The starting design was a nanobody directed at a Microvirus nonstructural protein, or possibly one domain of it. Every structure and binding outcome here was computed, and none was measured. Residues are numbered sequentially along each chain, without an antibody numbering scheme.

Target: MKCGVFSIYDSAAGVFTAPTIDVTDVSAKRSFSQAVNNAGSVMGFKPSDFSLYRVGFFDVENGSIEPCVPPVQIVSADRCMKVVIDDEV

Starting design: QVQLQESGGGLVQAGGSLRLSCAASGSSIILNFVTWYRQAPGKQREWVATMRSASGIEYASSVEGRFTLSRDNAKNTVYLQMNSLKPEDTAVYYCNLLAGFQFYWGQGTQVTVSS

Structure prediction before any mutation:
């Protein structure tokens, strides 16, 4: 089974955060959206600076890591604000 | 496993200064977001300041110009320097780490500003 390796890209700082593992892009997107909408989150304050990326895959059966080249953008934080994503056409 | 320990709170007269510390273990502050919140009695928790990088420090308008974030990467510690303190700054101050899409909280440190 291959899990996704996800990181938040901060375009103002030009860096990715420490990566984390999730089973699907949908699950990672949900977790990211919750973090963006958490009260006082900097991502909610400056949402255009932050995006969720899948940077690779991790194989739980053999420990292999495959990079995504280039990293795959999943969603921008500004598309996650409150319920705005659900209301966007 | 991830633990945050706040310190440096206390009682201070208006116009005074305090320096809060948030020491992290089990995760690095350098690659994650560290945020200070505060909560006064009977009020909702209020965002104070966030460190996203050395150049990506954000402050609430109520504290901008008076409070300063800094970090010591070797000690895995974030500092909140609070100057020109006012009675309305009285609250429990909490450190928060966002890592792996999970929020980790310290126990809080009390800051009391007397008039």
């Amino acid at each position: 089974m291959k899990c996704g390796v996800f990181s938040i890209y901060d375009s103002a700082a030009g860096v990715f955060t420490a990566p984390t593992i999730d089973v699907t892009d949908v699950s990672a997107k949900r977790s990211f959206s919750q973090a963006v909408n958490n009260a006082g989150s900097v991502m909610g304050f400056k949402p255009s600076d932050f995006s969720l990326y899948r940077v690779g895959f991790f194989d739980v059966e053999n420990g292999s890591i495959e990079p995504c080249v280039p990293p795959v953008q999943i969603v921008s934080a500004d598309r996650c604000m409150k319920v705005v994503i659900d209301d966007e056409v | 496993q991830v633990q945050l320990q706040e310190s440096g709170g206390g009682l201070v007269q208006a116009g005074g200064s305090l320096r809060l510390s948030c020491a992290a273990s089990g995760s690095s502050i350098i690659l994650n977001f560290v945020t200070w919140y505060r909560q006064a009695p009977g009020k909702q928790r209020e965002w104070v300041a966030t460190m996203r990088s050395a150049s990506g420090i954000e402050y609430a308008s109520s504290v901008e110009g008076r409070f300063t974030l800094s970090r010591d990467n070797a000690k895995n510690t974030v500092y909140l320097q609070m100057n020109s303190l006012k009675p309305e700054d009285t609250a429990v101050y909490y450190c928060n780490l966002l890592a792996g899409f999970q929020f980790y909280w310290g126990q809080g440190t009390q800051v009391t500003v007397s008039s």

In CDR1, the binder's L31 made a backbone hydrogen bond with target A18, and its F33 lay against target I8, T17, V42, M43 and F50. In CDR2, T50 touched target V42, R52 formed salt bridges with target D10 and D49, and E58 sat against target K46. In CDR3, F101 met target I8, T20, S31, F32 and L52, while F103 rested on target A35 and N38. Framework residues Y37 and W47 touched target G40 and F45, respectively.

Given F33L, the first candidate was expected to bind about as well as the starting design. Of the target residues under the CDR1 phenylalanine, leucine retained only F50. The ring's wider reach was apparently dispensable, but the change brought no advantage and was set aside.

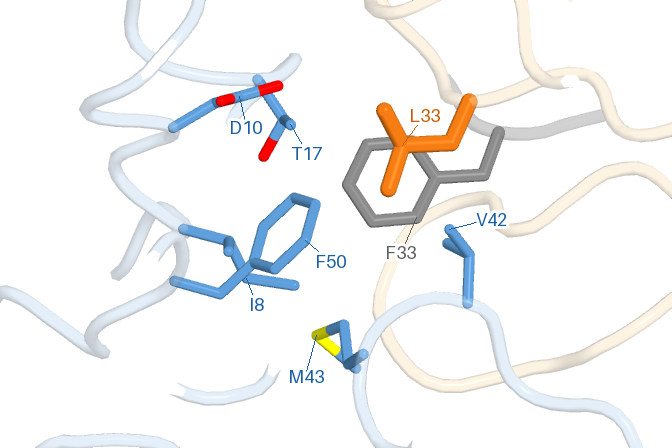
F33L near target I8, V42, M43 and F50, with the old side chain in gray, the new one in orange and target residues in blue. The close-ups each come from a single predicted structure, whose polar contacts are dashed; the text follows the consensus of the predictions, so the two can differ.

F101D made for a worse predicted binder. The CDR3 ring had occupied a largely nonpolar patch including target I8, F32 and L52, and with aspartate the binder could not be placed reliably. A short, charged side chain probably suited that greasy surface poorly.

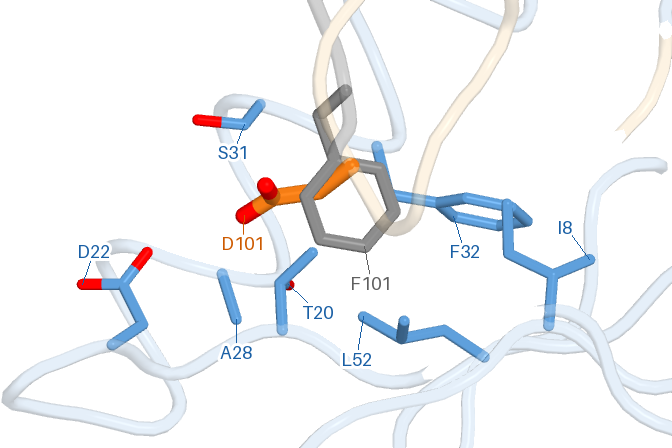
F101D with target I8, T20, S31, F32 and L52.

With F33S, the modelled complex was likely looser than that of the parent sequence, the best design so far. No dependable binding arrangement emerged. Since leucine had been tolerated, position 33 seemed to need some hydrophobic bulk against target F50, which a small, polar serine could not supply.

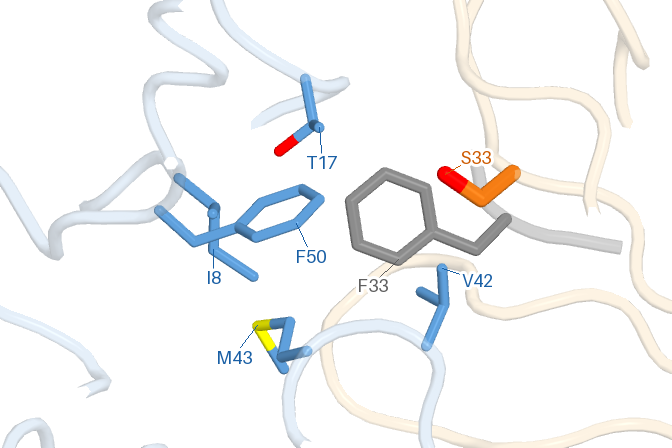
F33S with target I8, T17, V42, M43 and F50.

Carrying G56Y, the binder was predicted to bind more readily. The CDR2 glycine had made no consistent contact, whereas tyrosine covered target A12 and A13, and the binder's S53 came to rest on target V15. These small loop alanines plausibly offered an accessible surface for a flat ring. This candidate became the parent sequence.

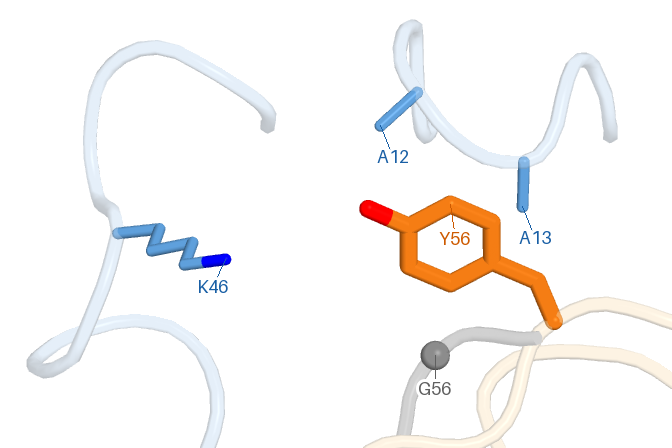
G56Y with target A12, A13 and K46.

After L31M, predicted affinity held roughly steady. Methionine, like leucine, lay against target A18 and preserved the backbone hydrogen bond to it. That bond uses no side-chain atoms, which may explain why a similar hydrophobic residue served equally well. The parent sequence kept L31.

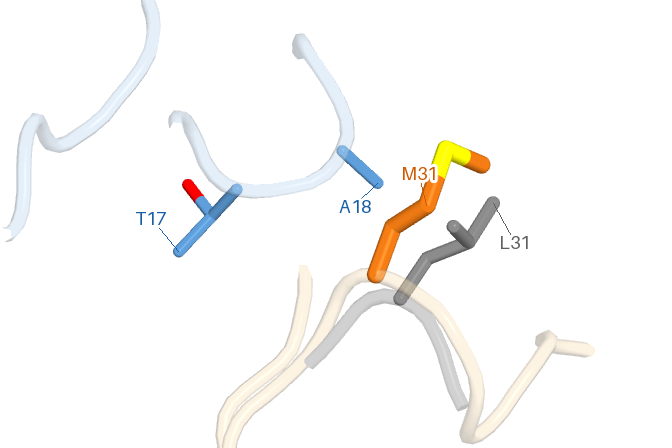
L31M with target T17 and A18.

Given R52L, the candidate was expected to fall short of the parent sequence. Leucine touched target D10 and T17 but could not replace arginine's salt bridges to D10 and D49. The binder's F33, S53 and Y56 also lost contact with target I8, V15 and A12, respectively. Pairing with the aspartates apparently mattered more than escaping the nearby positive charge of target K46.

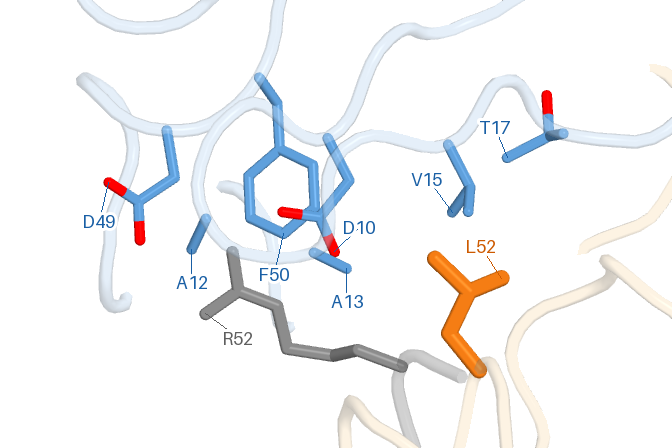
R52L with target D10, T17, D49 and F50.

F103M made for an essentially unchanged binder in the prediction. The CDR3 phenylalanine had been lying on target A35, N38 and S41, and methionine traded A35 for G40. An aromatic ring thus seemed unnecessary beside this target loop, but the change was not retained.

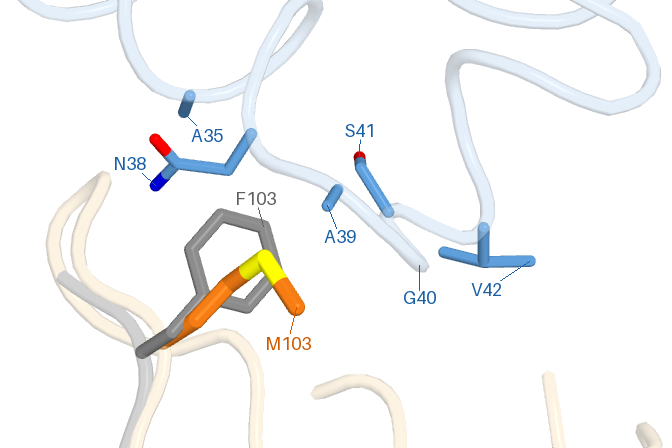
F103M with target A35, N38, G40 and S41.

The complex bearing G100F was predicted to be looser than that of the parent sequence. Phenylalanine only grazed target T20, as glycine had, while the binder's neighboring F101 lost contact with target F32. The added bulk, or the loss of glycine's flexibility, may have shifted CDR3 out of place.

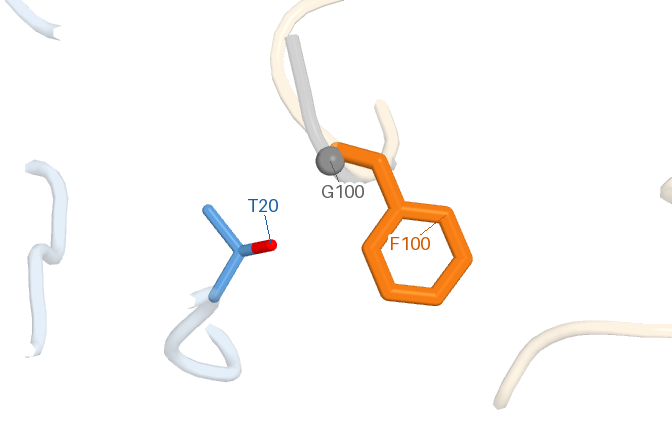
G100F with target T20.

With S53W, the modelled binder engaged the target less readily. Tryptophan lay against target V15 just as serine had, and the binder's F33 came away from target I8. The large ring found no new partner and may have disturbed how the neighboring loops sat.

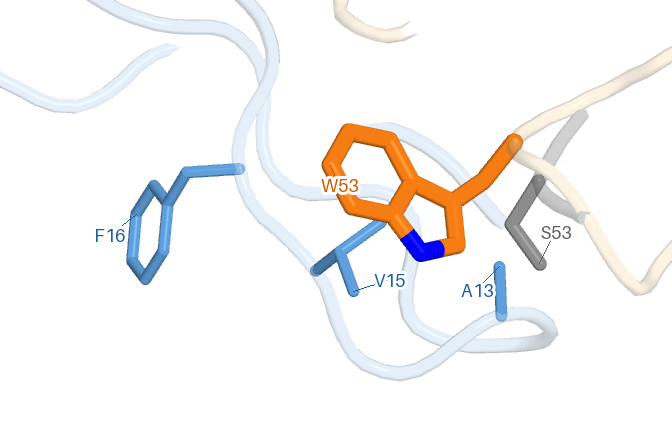
S53W with target A13, V15 and F16.

As a result of F33L/E58V, predicted affinity increased. Leucine kept target V42 and F50 while giving up I8, D10 and T17. In CDR2, valine lost the glutamate's salt bridge to target K46 and made no lasting contact of its own, although the binder's R52 was no longer close to the like charge of K46. These contacts did not readily explain the gain. F33L had been neutral on an earlier parent sequence and E58V was never tried alone, so neither could take sole credit. Both were carried forward.

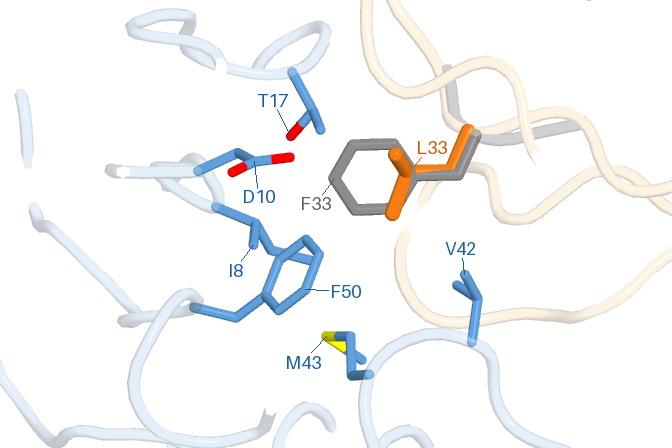
F33L, from the F33L/E58V candidate, with target I8, D10, T17, V42 and F50.

Given F103I, the candidate was expected to surpass the parent sequence. Isoleucine released target A35 and lay on N38, G40 and S41. The binder's N96 also gained a hydrogen bond to the backbone of target G40, and framework W105 settled against that glycine. Methionine had touched the same target residues without benefit, albeit on an earlier parent sequence, so isoleucine's compact, branched shape may have helped by letting its neighbors approach. I103 joined the parent sequence.

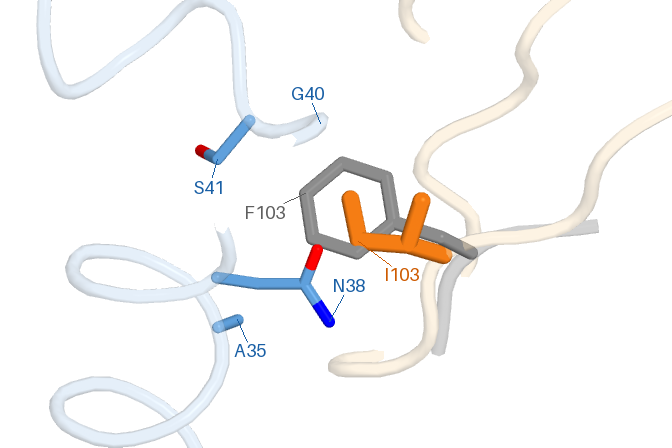
F103I with target A35, N38, G40 and S41.

Y56V/I103F made for a far worse predicted binder. Valine reached target A13 but not A12, and the restored phenylalanine moved back to target A35 and N38. The binder's N96 and W105 both lost their contacts with target G40. Two previously improved sites had been altered together, so the loss could not be divided between them.

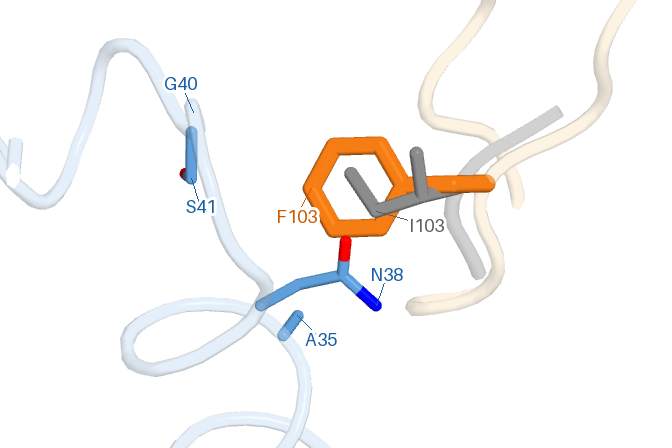
I103F, from the Y56V/I103F candidate, with target A35, N38, G40 and S41.

With Y56V/I103L, the modelled complex was likely looser than that of the parent sequence. Valine again missed target A12. Leucine kept isoleucine's contacts with target N38, G40 and S41, but the hydrogen bond from the binder's N96 disappeared. The drop was milder than with Y56V/I103F, suggesting that leucine suited position 103 better than phenylalanine, though neither change here was tested alone.

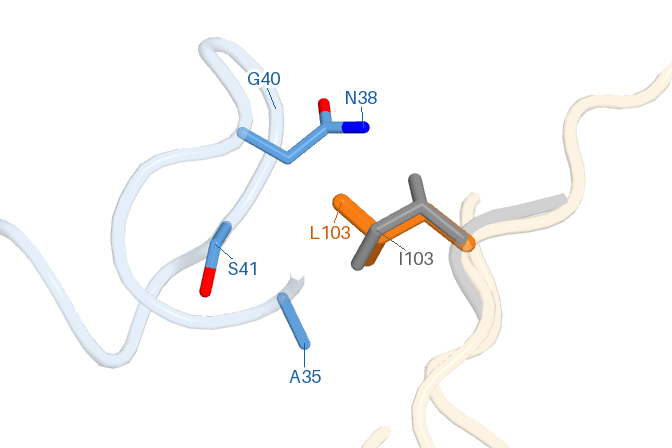
I103L, from the Y56V/I103L candidate, with target A35, N38, G40 and S41.

Carrying S53L, the binder was predicted to bind much less readily. Leucine kept target V15 and added F16 and T17, so the contacts alone did not account for the decline. Together with S53W, this suggested that larger hydrophobic residues fitted poorly at this point in CDR2.

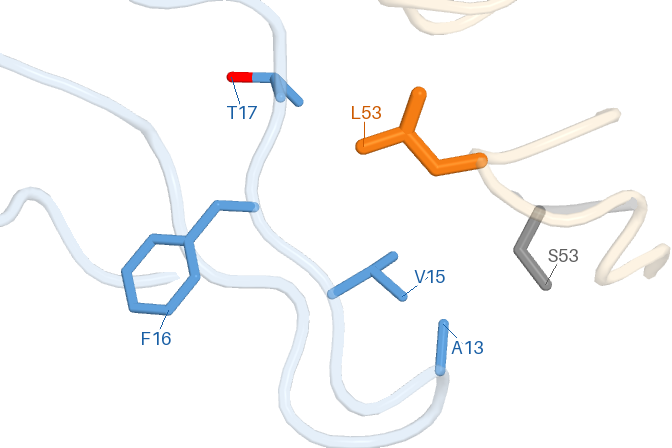
S53L with target V15, F16 and T17.

After N32Q, predicted affinity stayed about the same. Both amides merely brushed target T17 and A18, consistent with a peripheral role for this CDR1 position. Elsewhere, the binder's T35 gained contact with target V42 while its I103 lost target G40. The change was not kept.

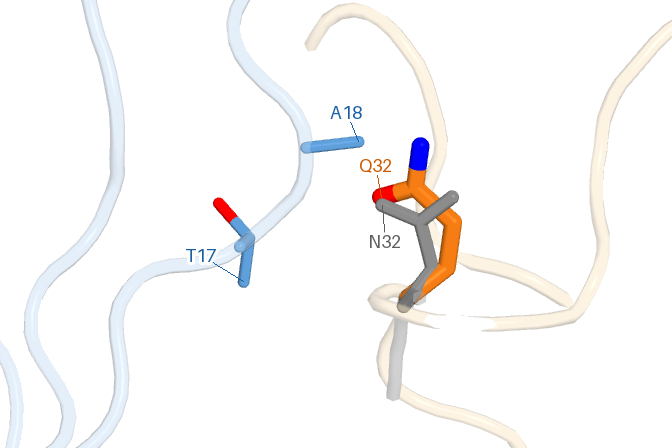
N32Q with target T17 and A18.

Given T35L, the candidate was expected to bind less well than the parent sequence. Leucine pressed on target V42, which the CDR1 threonine had scarcely reached, and the binder's L33 picked up target T17. The added contacts left the loss unexplained, though leucine may have been too bulky for the space.

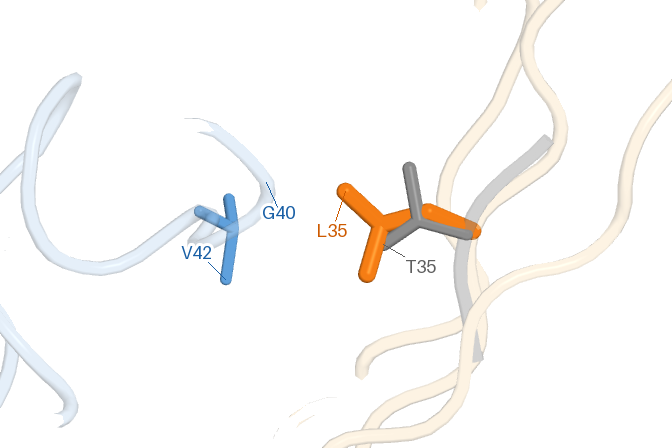
T35L with target G40 and V42.

The best design overall carried F33L/G56Y/E58V/F103I. It was predicted to bind far better than the starting design, and its interface was modelled with confidence.

Final design: QVQLQESGGGLVQAGGSLRLSCAASGSSIILNLVTWYRQAPGKQREWVATMRSASYIVYASSVEGRFTLSRDNAKNTVYLQMNSLKPEDTAVYYCNLLAGFQIYWGQGTQVTVSS

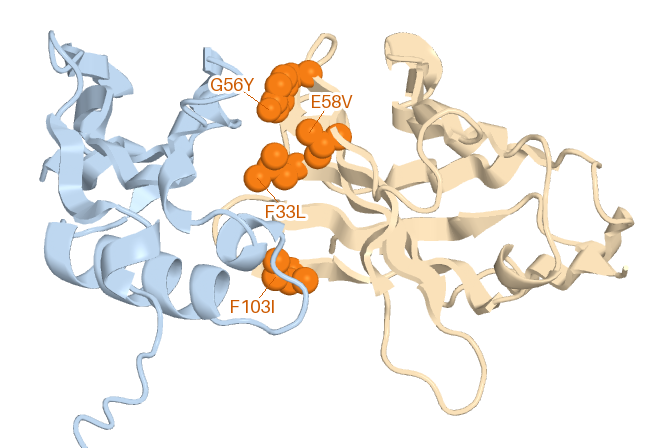
The whole final complex, with the target in pale blue, the binder in pale orange and the side chains that differ from the start as orange spheres.

The predictions favored a binder built around hydrophobic anchors and a well-placed positive charge. Its F101 covered target F6, I8, T20, S31, F32 and L52. Position 33 needed a hydrophobic side chain against target F50, for which leucine sufficed, and R52 paired with target D10 and D49. Around that core, the models preferred tyrosine at binder position 56 over target A12 and A13, and isoleucine at 103 beside target N38, G40 and S41. The backbone of target G40 took hydrogen bonds from the binder's Y37 and N96, and target A18 bonded with the backbone at binder position 31, where leucine and methionine were interchangeable. The salt bridge from binder position 58 to target K46 appeared expendable, at least alongside L33.

The predictions disfavored aspartate at binder position 101, serine at 33 and leucine in place of R52. They also favored leaving the binder's T35, S53 and G100 small, since every larger hydrophobic replacement tried there lowered predicted binding, even when it touched more of the target.